Designing a nanobody against the ParE toxin

The target is ParE, the toxin of the parDE type II toxin-antitoxin system from Pseudomonadota. The site is a mostly helical surface mixing hydrophobic and acidic side chains.

Target sequence: MSRKPAVLRQRAEQEIDEALAHWLDQGGPALAGRFIDALQQALEHLSAHPGSASPRWGHELGLPGLRAWPLTRFPYLIFFVERPGHLDVWRVLHQRRDLPQGLLDDEPNLPDTD

Starting nanobody: EVQLVESGGGLVQAGGSLRLSCVASGILSILNLLAWYRQPPGNERDWVATIYERRTYYADSVKGRFTVSRDNAKNTLYLQMNSLEPEDTATYYCWDAKNKIWGQGTLVTVSS

The predicted pose of the binder on its target:
Amino acid sequence: MSRKPAVLRQRAEQEIDEALAHWLDQGGPALAGRFIDALQQALEHLSAHPGSASPRWGHELGLPGLRAWPLTRFPYLIFFVERPGHLDVWRVLHQRRDLPQGLLDDEPNLPDTD
Amino acid sequence: EVQLVESGGGLVQAGGSLRLSCVASGILSILNLLAWYRQPPGNERDWVATIYERRTYYADSVKGRFTVSRDNAKNTLYLQMNSLEPEDTATYYCWDAKNKIWGQGTLVTVSS
């Protein structure tokens, strides 16, 4: 399929909420807007090219099918699994503060784990 | 070209309420981060509230009193202001982070 919509899990949405609050505090709506632009650009790219994302964390953590993609100019990674009809976005984690402990602390219960 | 026009400002007694509107003349993407700012007389513009999708954020000074919302079908951003105080007196501006454009402002005067 040429495009798959991203579907964010609740925890990924919460992590975006926290990131937006952080960037609003650091630089107001202008900086928060740049974060949102980077997030949207990344999700649009992944919707068209999910295979371009790194499988490294999936292999290292024993989580088959998990891929990661970095945001441009922000220190975050998008973690997702490609599904038949959508991208299953698990997490949006800060590279220095949340990895790899954040991936292991509270793994979501998946209906299809690959 | 997108243009933003604020309206709904006016004179109100302390404790009163106003609803501000910001209407976009072009296509306003539902994915844009939108914000309200205010500029008190003789001061710099201060951030008031931000909305992105269903997420809303507020400056501490307005939390619990102000609510930001939007109507995507009407390309309109709203700011509901309750329990107004004289310190809320300012020109209120809307701002679109994607297009980096400001509205022209609407004056709110809160009298004691």

Numbering is sequential along each chain, without an antibody scheme. The site runs from target E13 to Q40, with L8 nearby. Changes are always in the binder, and the residues it touches are the target's. All structures and binding outcomes here are computed, not measured. The starting nanobody is the first working design.

1. Q: What follows from L to N at position 31 (CDR1) and A to S at position 97 (CDR3)? The backbone of L31 hydrogen-bonds to target Q40, and A97 grazes target P29 and G33.

A: The pair ranks higher and becomes the working design. N31 keeps the backbone bond and S97 brushes G33, so the contacts offer little explanation.

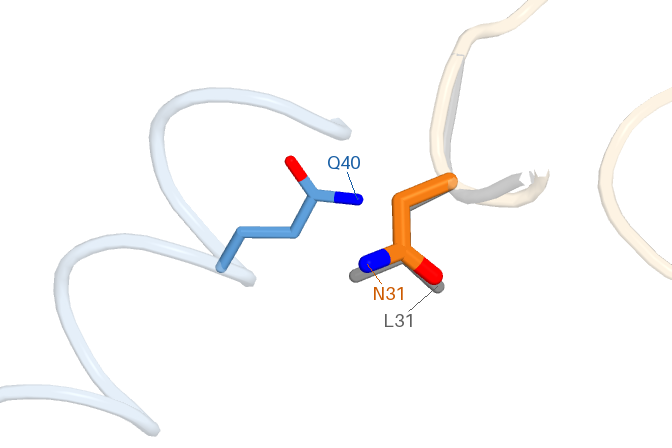
L to N at position 31 beside target Q40, with the old side chain gray, the new one orange and target residues blue. Throughout, dashed lines are the polar contacts of just the one model drawn; the text follows the consensus of the predictions, so the two can differ.

2. Q: What about R to Y at position 55 and Y to I at position 57, both in CDR2, plus K to T at position 98 (CDR3)? R55 forms salt bridges with target E13 and D17. Y57 hydrogen-bonds to the D17 backbone and lies against L20, A21 and L24, while K98 grazes Q40.

A: This design ranks far lower, with no reliable docking. Disturbing two well-connected CDR2 residues together may be the cause.

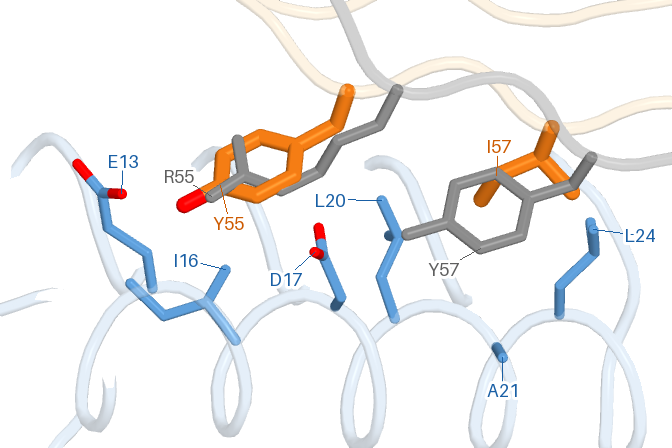
R to Y at position 55 and Y to I at position 57, near target E13, D17 and L24.

3. Q: How does R to F at position 55 fare with W to V at position 95 (CDR3)? Besides its salt bridges, R55 touches target I16; W95 covers target P29 and A30.

A: The pair is expected to hurt greatly, and its placement is uncertain. Valine probably covers less of the proline, though phenylalanine may share the blame.

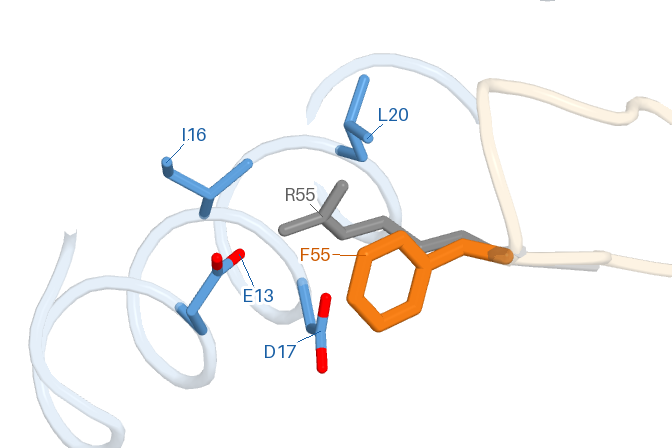
R to F at position 55, overlaid on the earlier pose near target E13, I16 and D17.

4. Q: Suppose we make Y to M at position 57 and W to N at position 95? The old rings rest on target L20, A21 and L24, and on P29 and A30, respectively.

A: The ranking falls far lower, and no clear pose emerges. Losing two aromatic rings plausibly removes too much hydrophobic contact.

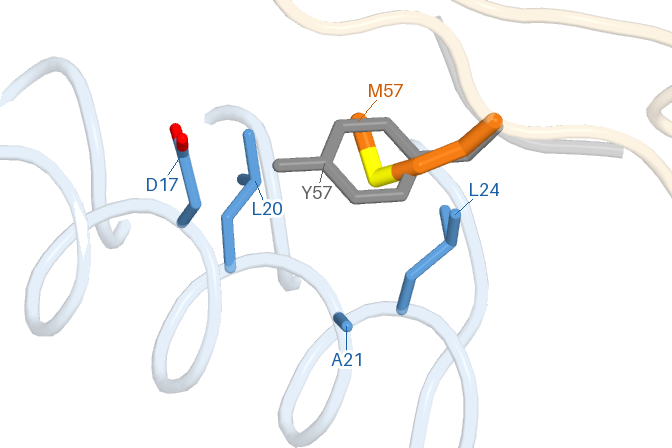
Y to M at position 57, near target L20, A21 and L24.

5. Q: What comes of R to G at position 54 (CDR2) and Y to D at position 57? R54 has no lasting target contact, whereas Y57 spans target D17 to L24.

A: The design ranks far lower and lacks a dependable pose. Aspartate would bring negative charge close to target D17, and glycine may loosen the loop.

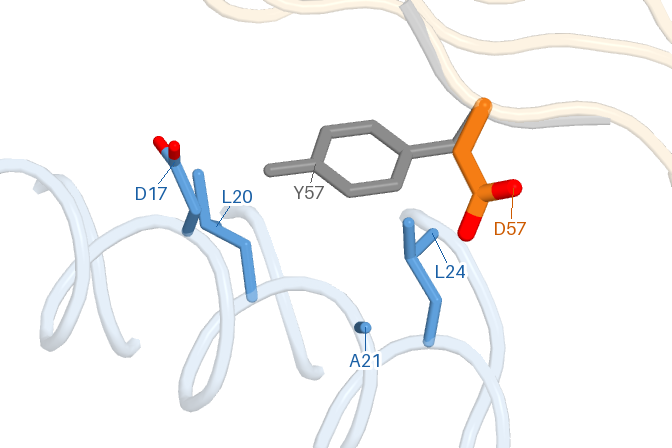
Y to D at position 57, overlaid on the earlier pose near target D17 and L24.

6. Q: And Y to W at position 57 with S to Q at position 97? Y57 bonds to the backbone of target D17, and S97 only skims target G33.

A: Together they are expected to hurt badly. W57 still meets L20, A21 and L24 but loses the hydrogen bond. Q97 presses on G33 and bonds to D37, and binder L33 reaches I36. The larger side chains may fit poorly despite the added contacts.

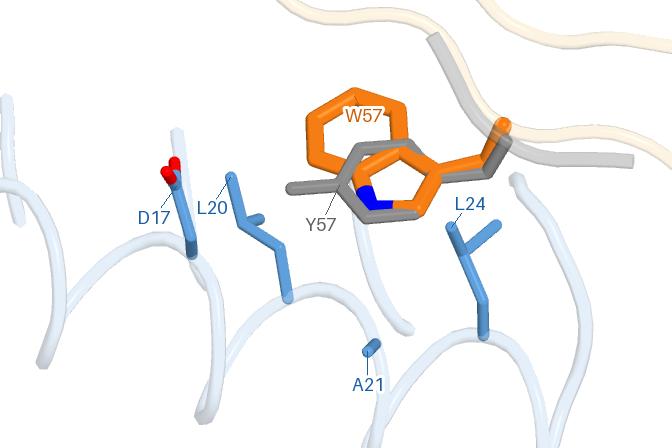
Y to W at position 57, near target D17, L20 and L24.

7. Q: What does Y to H at position 57 do alone? The tyrosine has its hydrogen bond to target D17 and its contacts with L20, A21 and L24.

A: It ranks higher, giving a new working design. H57 keeps those three contacts without the bond. Binder T50 shifts from target L24 to P29, binder K98 bonds to Q40, and binder Y52 leaves L20. A smaller ring may let the interface settle more comfortably.

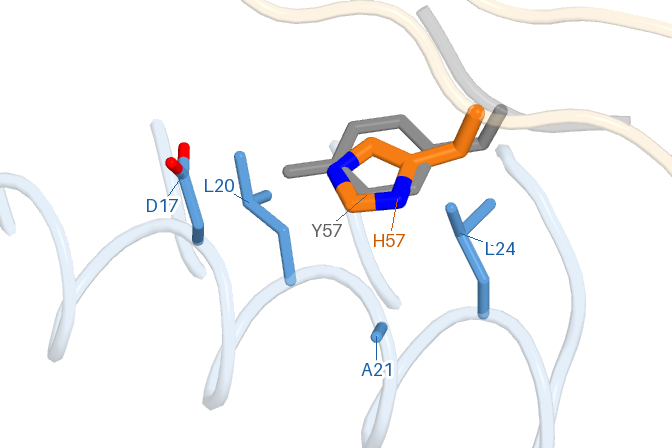
Y to H at position 57, near target D17, A21 and L24.

8. Q: How do T to D at position 50 and R to H at position 54, both in CDR2, compare? T50 touches target P29, and R54 now forms a salt bridge with target E13.

A: They rank far lower, without a trustworthy pose. Aspartate would place a charge against a hydrophobic patch, and histidine probably gives up the salt bridge.

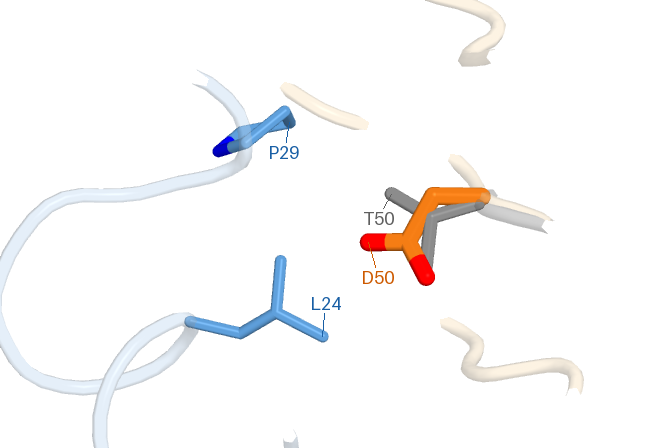
T to D at position 50, overlaid on the earlier pose near target L24 and P29.

9. Q: What if we combine R to L at position 55, S to L at position 97 and K to L at position 98? R55 pairs with target E13 and D17, S97 grazes G33, and K98 bonds to Q40.

A: The trio is expected to hurt severely, and docking is uncertain. Leucine cannot make those polar contacts, but no single change can be blamed.

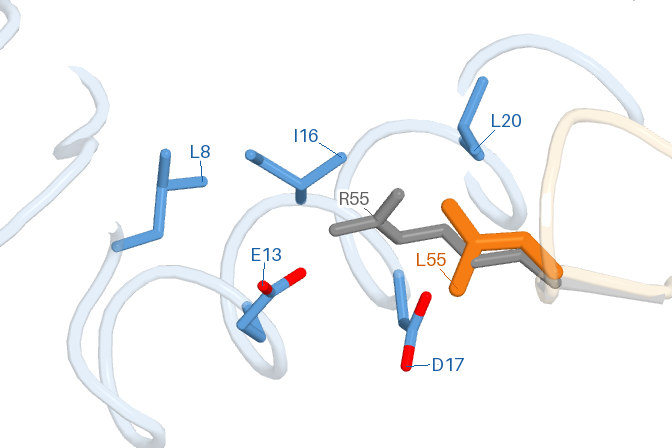
R to L at position 55, overlaid on the earlier pose near target E13, I16, D17 and L20.

10. Q: What happens with Y to K at position 52 (CDR2) and R to K at position 55? Y52 rests on target I36, and R55 bridges to target E13 and D17.

A: The design ranks far lower and finds no convincing placement. Position 55 stays positive, so a likelier problem is the new charge beside hydrophobic I36.

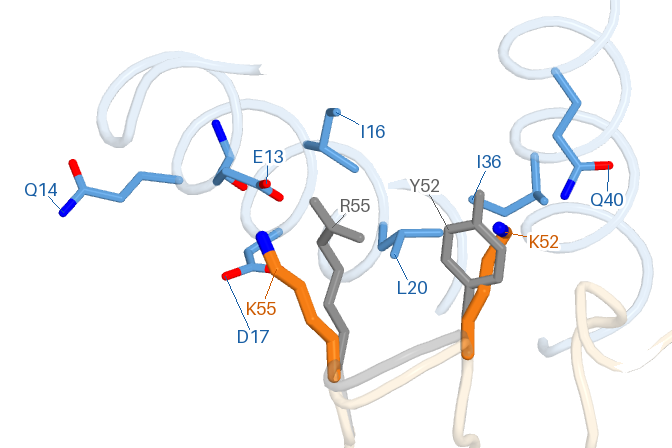
Y to K at position 52 and R to K at position 55, overlaid on the earlier pose near target E13, D17 and I36.

11. Q: Where do N to L at position 31 and Y to W at position 52 lead? The N31 backbone bonds to target Q40, and Y52 touches target I36.

A: This pair ranks lower. L31 keeps the bond and W52 reaches I16, L20 and I36, but binder K98 loses its bond to Q40. Either the bulkier ring or the return to leucine could be responsible.

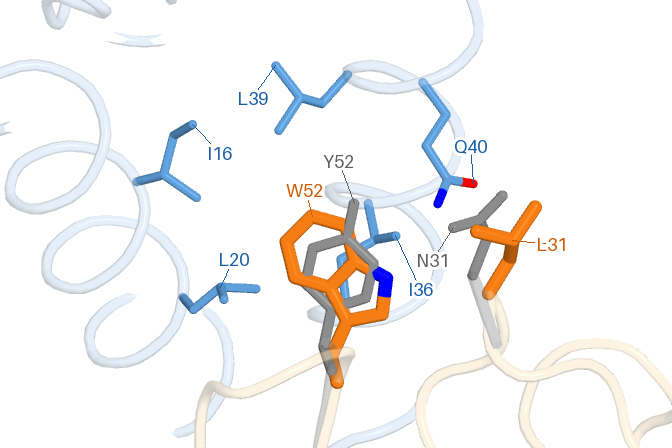
N to L at position 31 and Y to W at position 52, near target L20, I36 and Q40.

12. Q: What about L to F at position 33 (CDR1) with R to L at position 55? L33 lies on target P29, A32 and G33, while R55 holds its two salt bridges.

A: The combination is expected to help and is carried forward. F33 adds L20 and I36, and L55 lies along E13, I16, D17 and L20. Binder Y52 regains L20 and binder H57 hydrogen-bonds to D17, although binder K98 loses Q40. Better hydrophobic packing seems to outweigh the salt bridges, which suggests that design 9 suffered from its CDR3 changes.

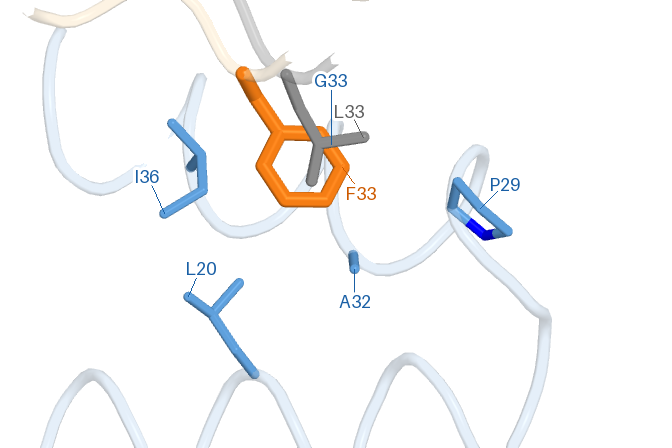
L to F at position 33, near target L20, P29 and I36.

13. Q: How does N to Y at position 31 fare by itself? N31 meets target Q40 through a backbone hydrogen bond.

A: It ranks far lower. Y31 rests against Q40 instead of bonding, and binder Y52 also touches Q40. The ring may crowd this edge, though the contacts hardly explain so large a drop.

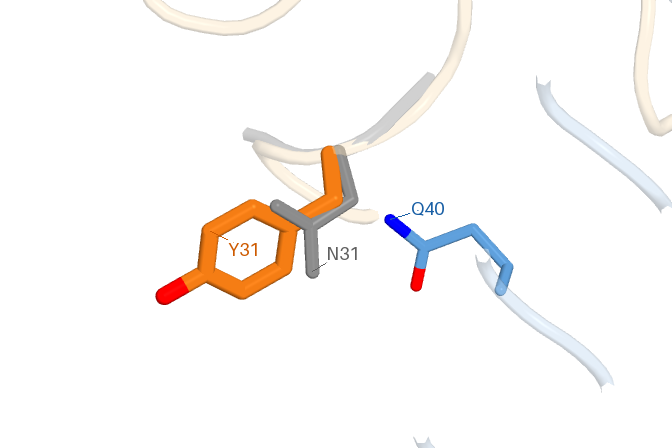
N to Y at position 31, beside target Q40.

14. Q: What results from F to L at position 33, Y to Q at position 52 and H to Y at position 57? F33 spans target L20 to I36, Y52 touches L20 and I36, and H57 bonds to both the backbone and side chain of D17.

A: The ranking is far lower, with no settled pose. Hydrophobic cover probably shrinks, and tyrosine may not reproduce histidine's bonds.

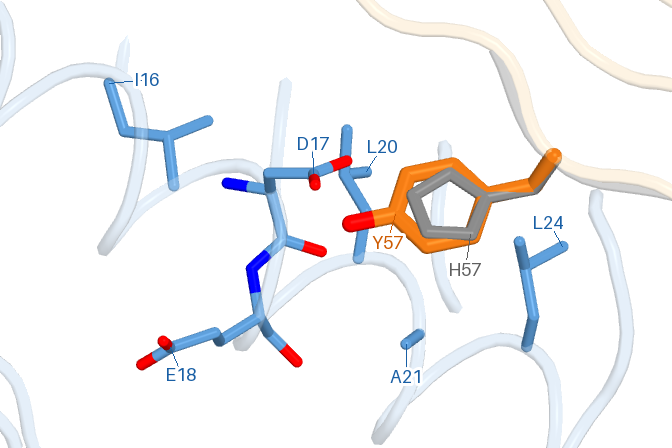
H to Y at position 57, overlaid on the earlier pose near target D17, A21 and L24.

15. Q: And Y to N at position 52 with L to D at position 55? Both old residues touch target L20; Y52 also meets I36, and L55 meets E13, I16 and D17.

A: They are expected to hurt greatly, leaving the pose in doubt. Both would cover less hydrophobic surface, and aspartate probably repels E13 and D17.

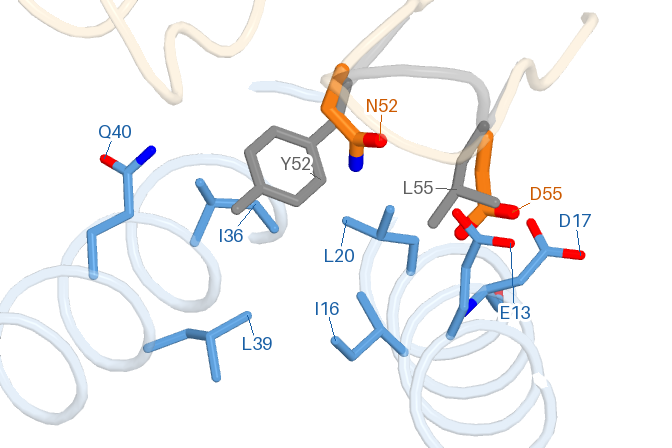
Y to N at position 52 and L to D at position 55, overlaid on the earlier pose near target D17, L20 and I36.

16. Q: What follows from F to L at position 33, H to Y at position 57 and S to G at position 97? F33 covers target L20 and the P29 to I36 stretch, H57 bonds to D17, and S97 brushes G33 and D37.

A: This design ranks far lower and cannot be placed reliably. It shares two changes with design 14, which casts suspicion on them without separating them.

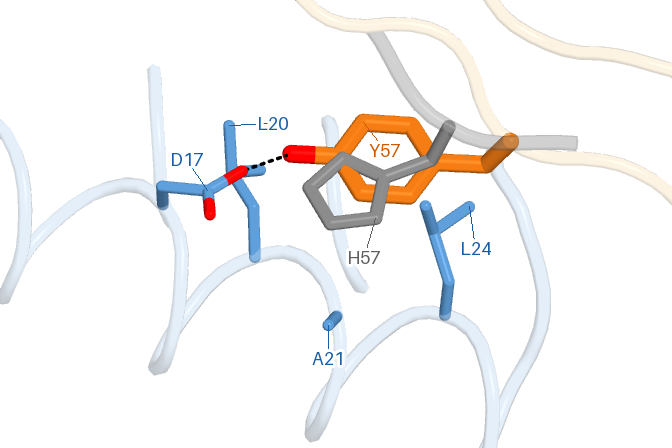
H to Y at position 57, near target D17, L20 and L24.

17. Q: What of F to L at position 33, E to Q at position 53 (CDR2) and K to R at position 98? F33 touches target L20, P29, A32, G33 and I36; E53 and K98 make no consistent contact.

A: The set ranks higher and becomes the working design. L33 keeps all but L20, Q53 grazes L8 and Q40, and R98 reaches D37. Binder Y52 now bonds to Q40, while binder N31 trades its bond for simple contact. A more positive binder may suit this acidic site. Since L33 is tolerated, Y57 looks the likelier culprit in designs 14 and 16.

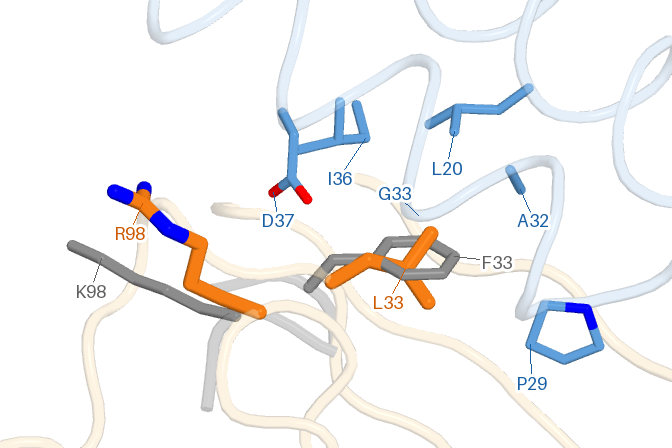
F to L at position 33 and K to R at position 98, near target P29, I36 and D37.

18. Q: What does T to K at position 50 do alone? T50 sits against target P29.

A: It is expected to hurt badly, and no credible pose appears. As with aspartate in design 8, this hydrophobic spot seems to reject charge.

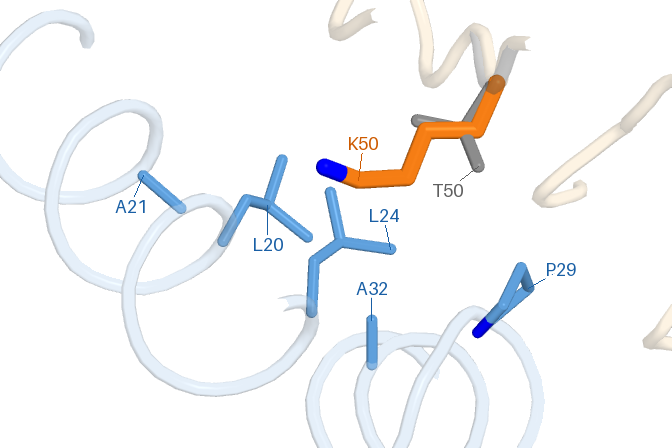
T to K at position 50, overlaid on the earlier pose near target L24 and P29.

19. Q: How does H to D at position 57 compare? H57 hydrogen-bonds to target D17 and touches A21 and L24.

A: It ranks far lower, with docking unresolved. Aspartate probably repels D17 and lacks a ring to lay against L24.

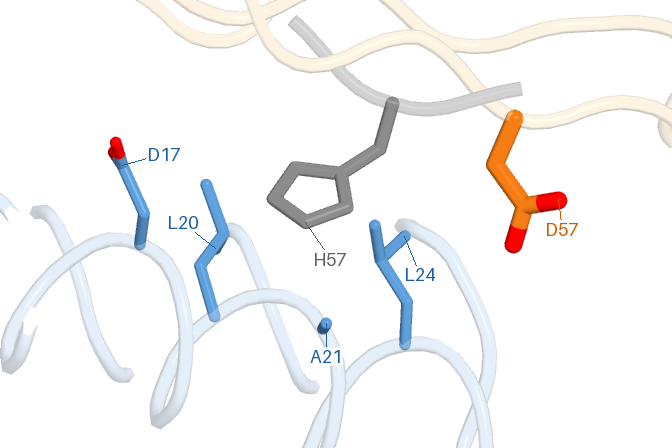
H to D at position 57, near target D17, A21 and L24.

Design 17 is the best overall, ranking far higher than the start with a confidently predicted interface. It carries N31, Q53, L55, H57, S97 and R98.

Final nanobody: EVQLVESGGGLVQAGGSLRLSCVASGILSINNLLAWYRQPPGNERDWVATIYQRLTHYADSVKGRFTVSRDNAKNTLYLQMNSLEPEDTATYYCWDSRNKIWGQGTLVTVSS

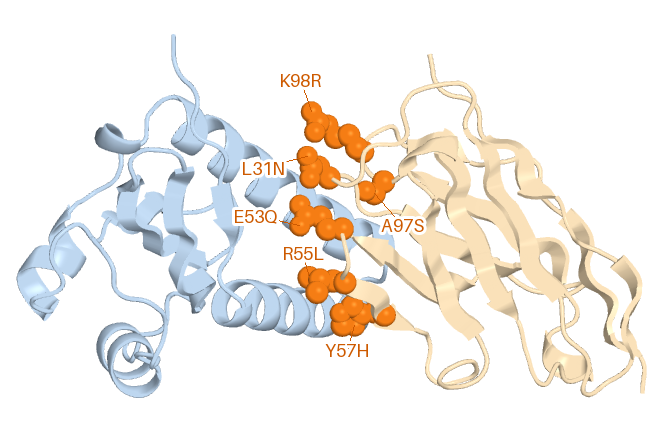
The final complex, with the target pale blue, the binder pale orange and side chains that differ from the start as orange spheres.

The predictions favor hydrophobic cover across the middle of the site. Binder L33, A35, Y37, W47, T50 and W95 surround target P29, while binder Y52 and L55 cover I16 and L20, with Y52 extending to I36 and Q40. Position 33 accepts leucine or phenylalanine, and position 50 does best small and uncharged. At position 57, histidine offers a compact ring that can both bond to target D17 and rest on L24. At the edges, binder R54 and R98 meet acidic E13 and D37, though neither contribution is isolated.

The predictions argue against lysine at position 50, aspartate at 57 and tyrosine at 31, each tested alone. Combined changes also suggest avoiding aspartate at positions 50 and 55, and keeping Y52 and W95.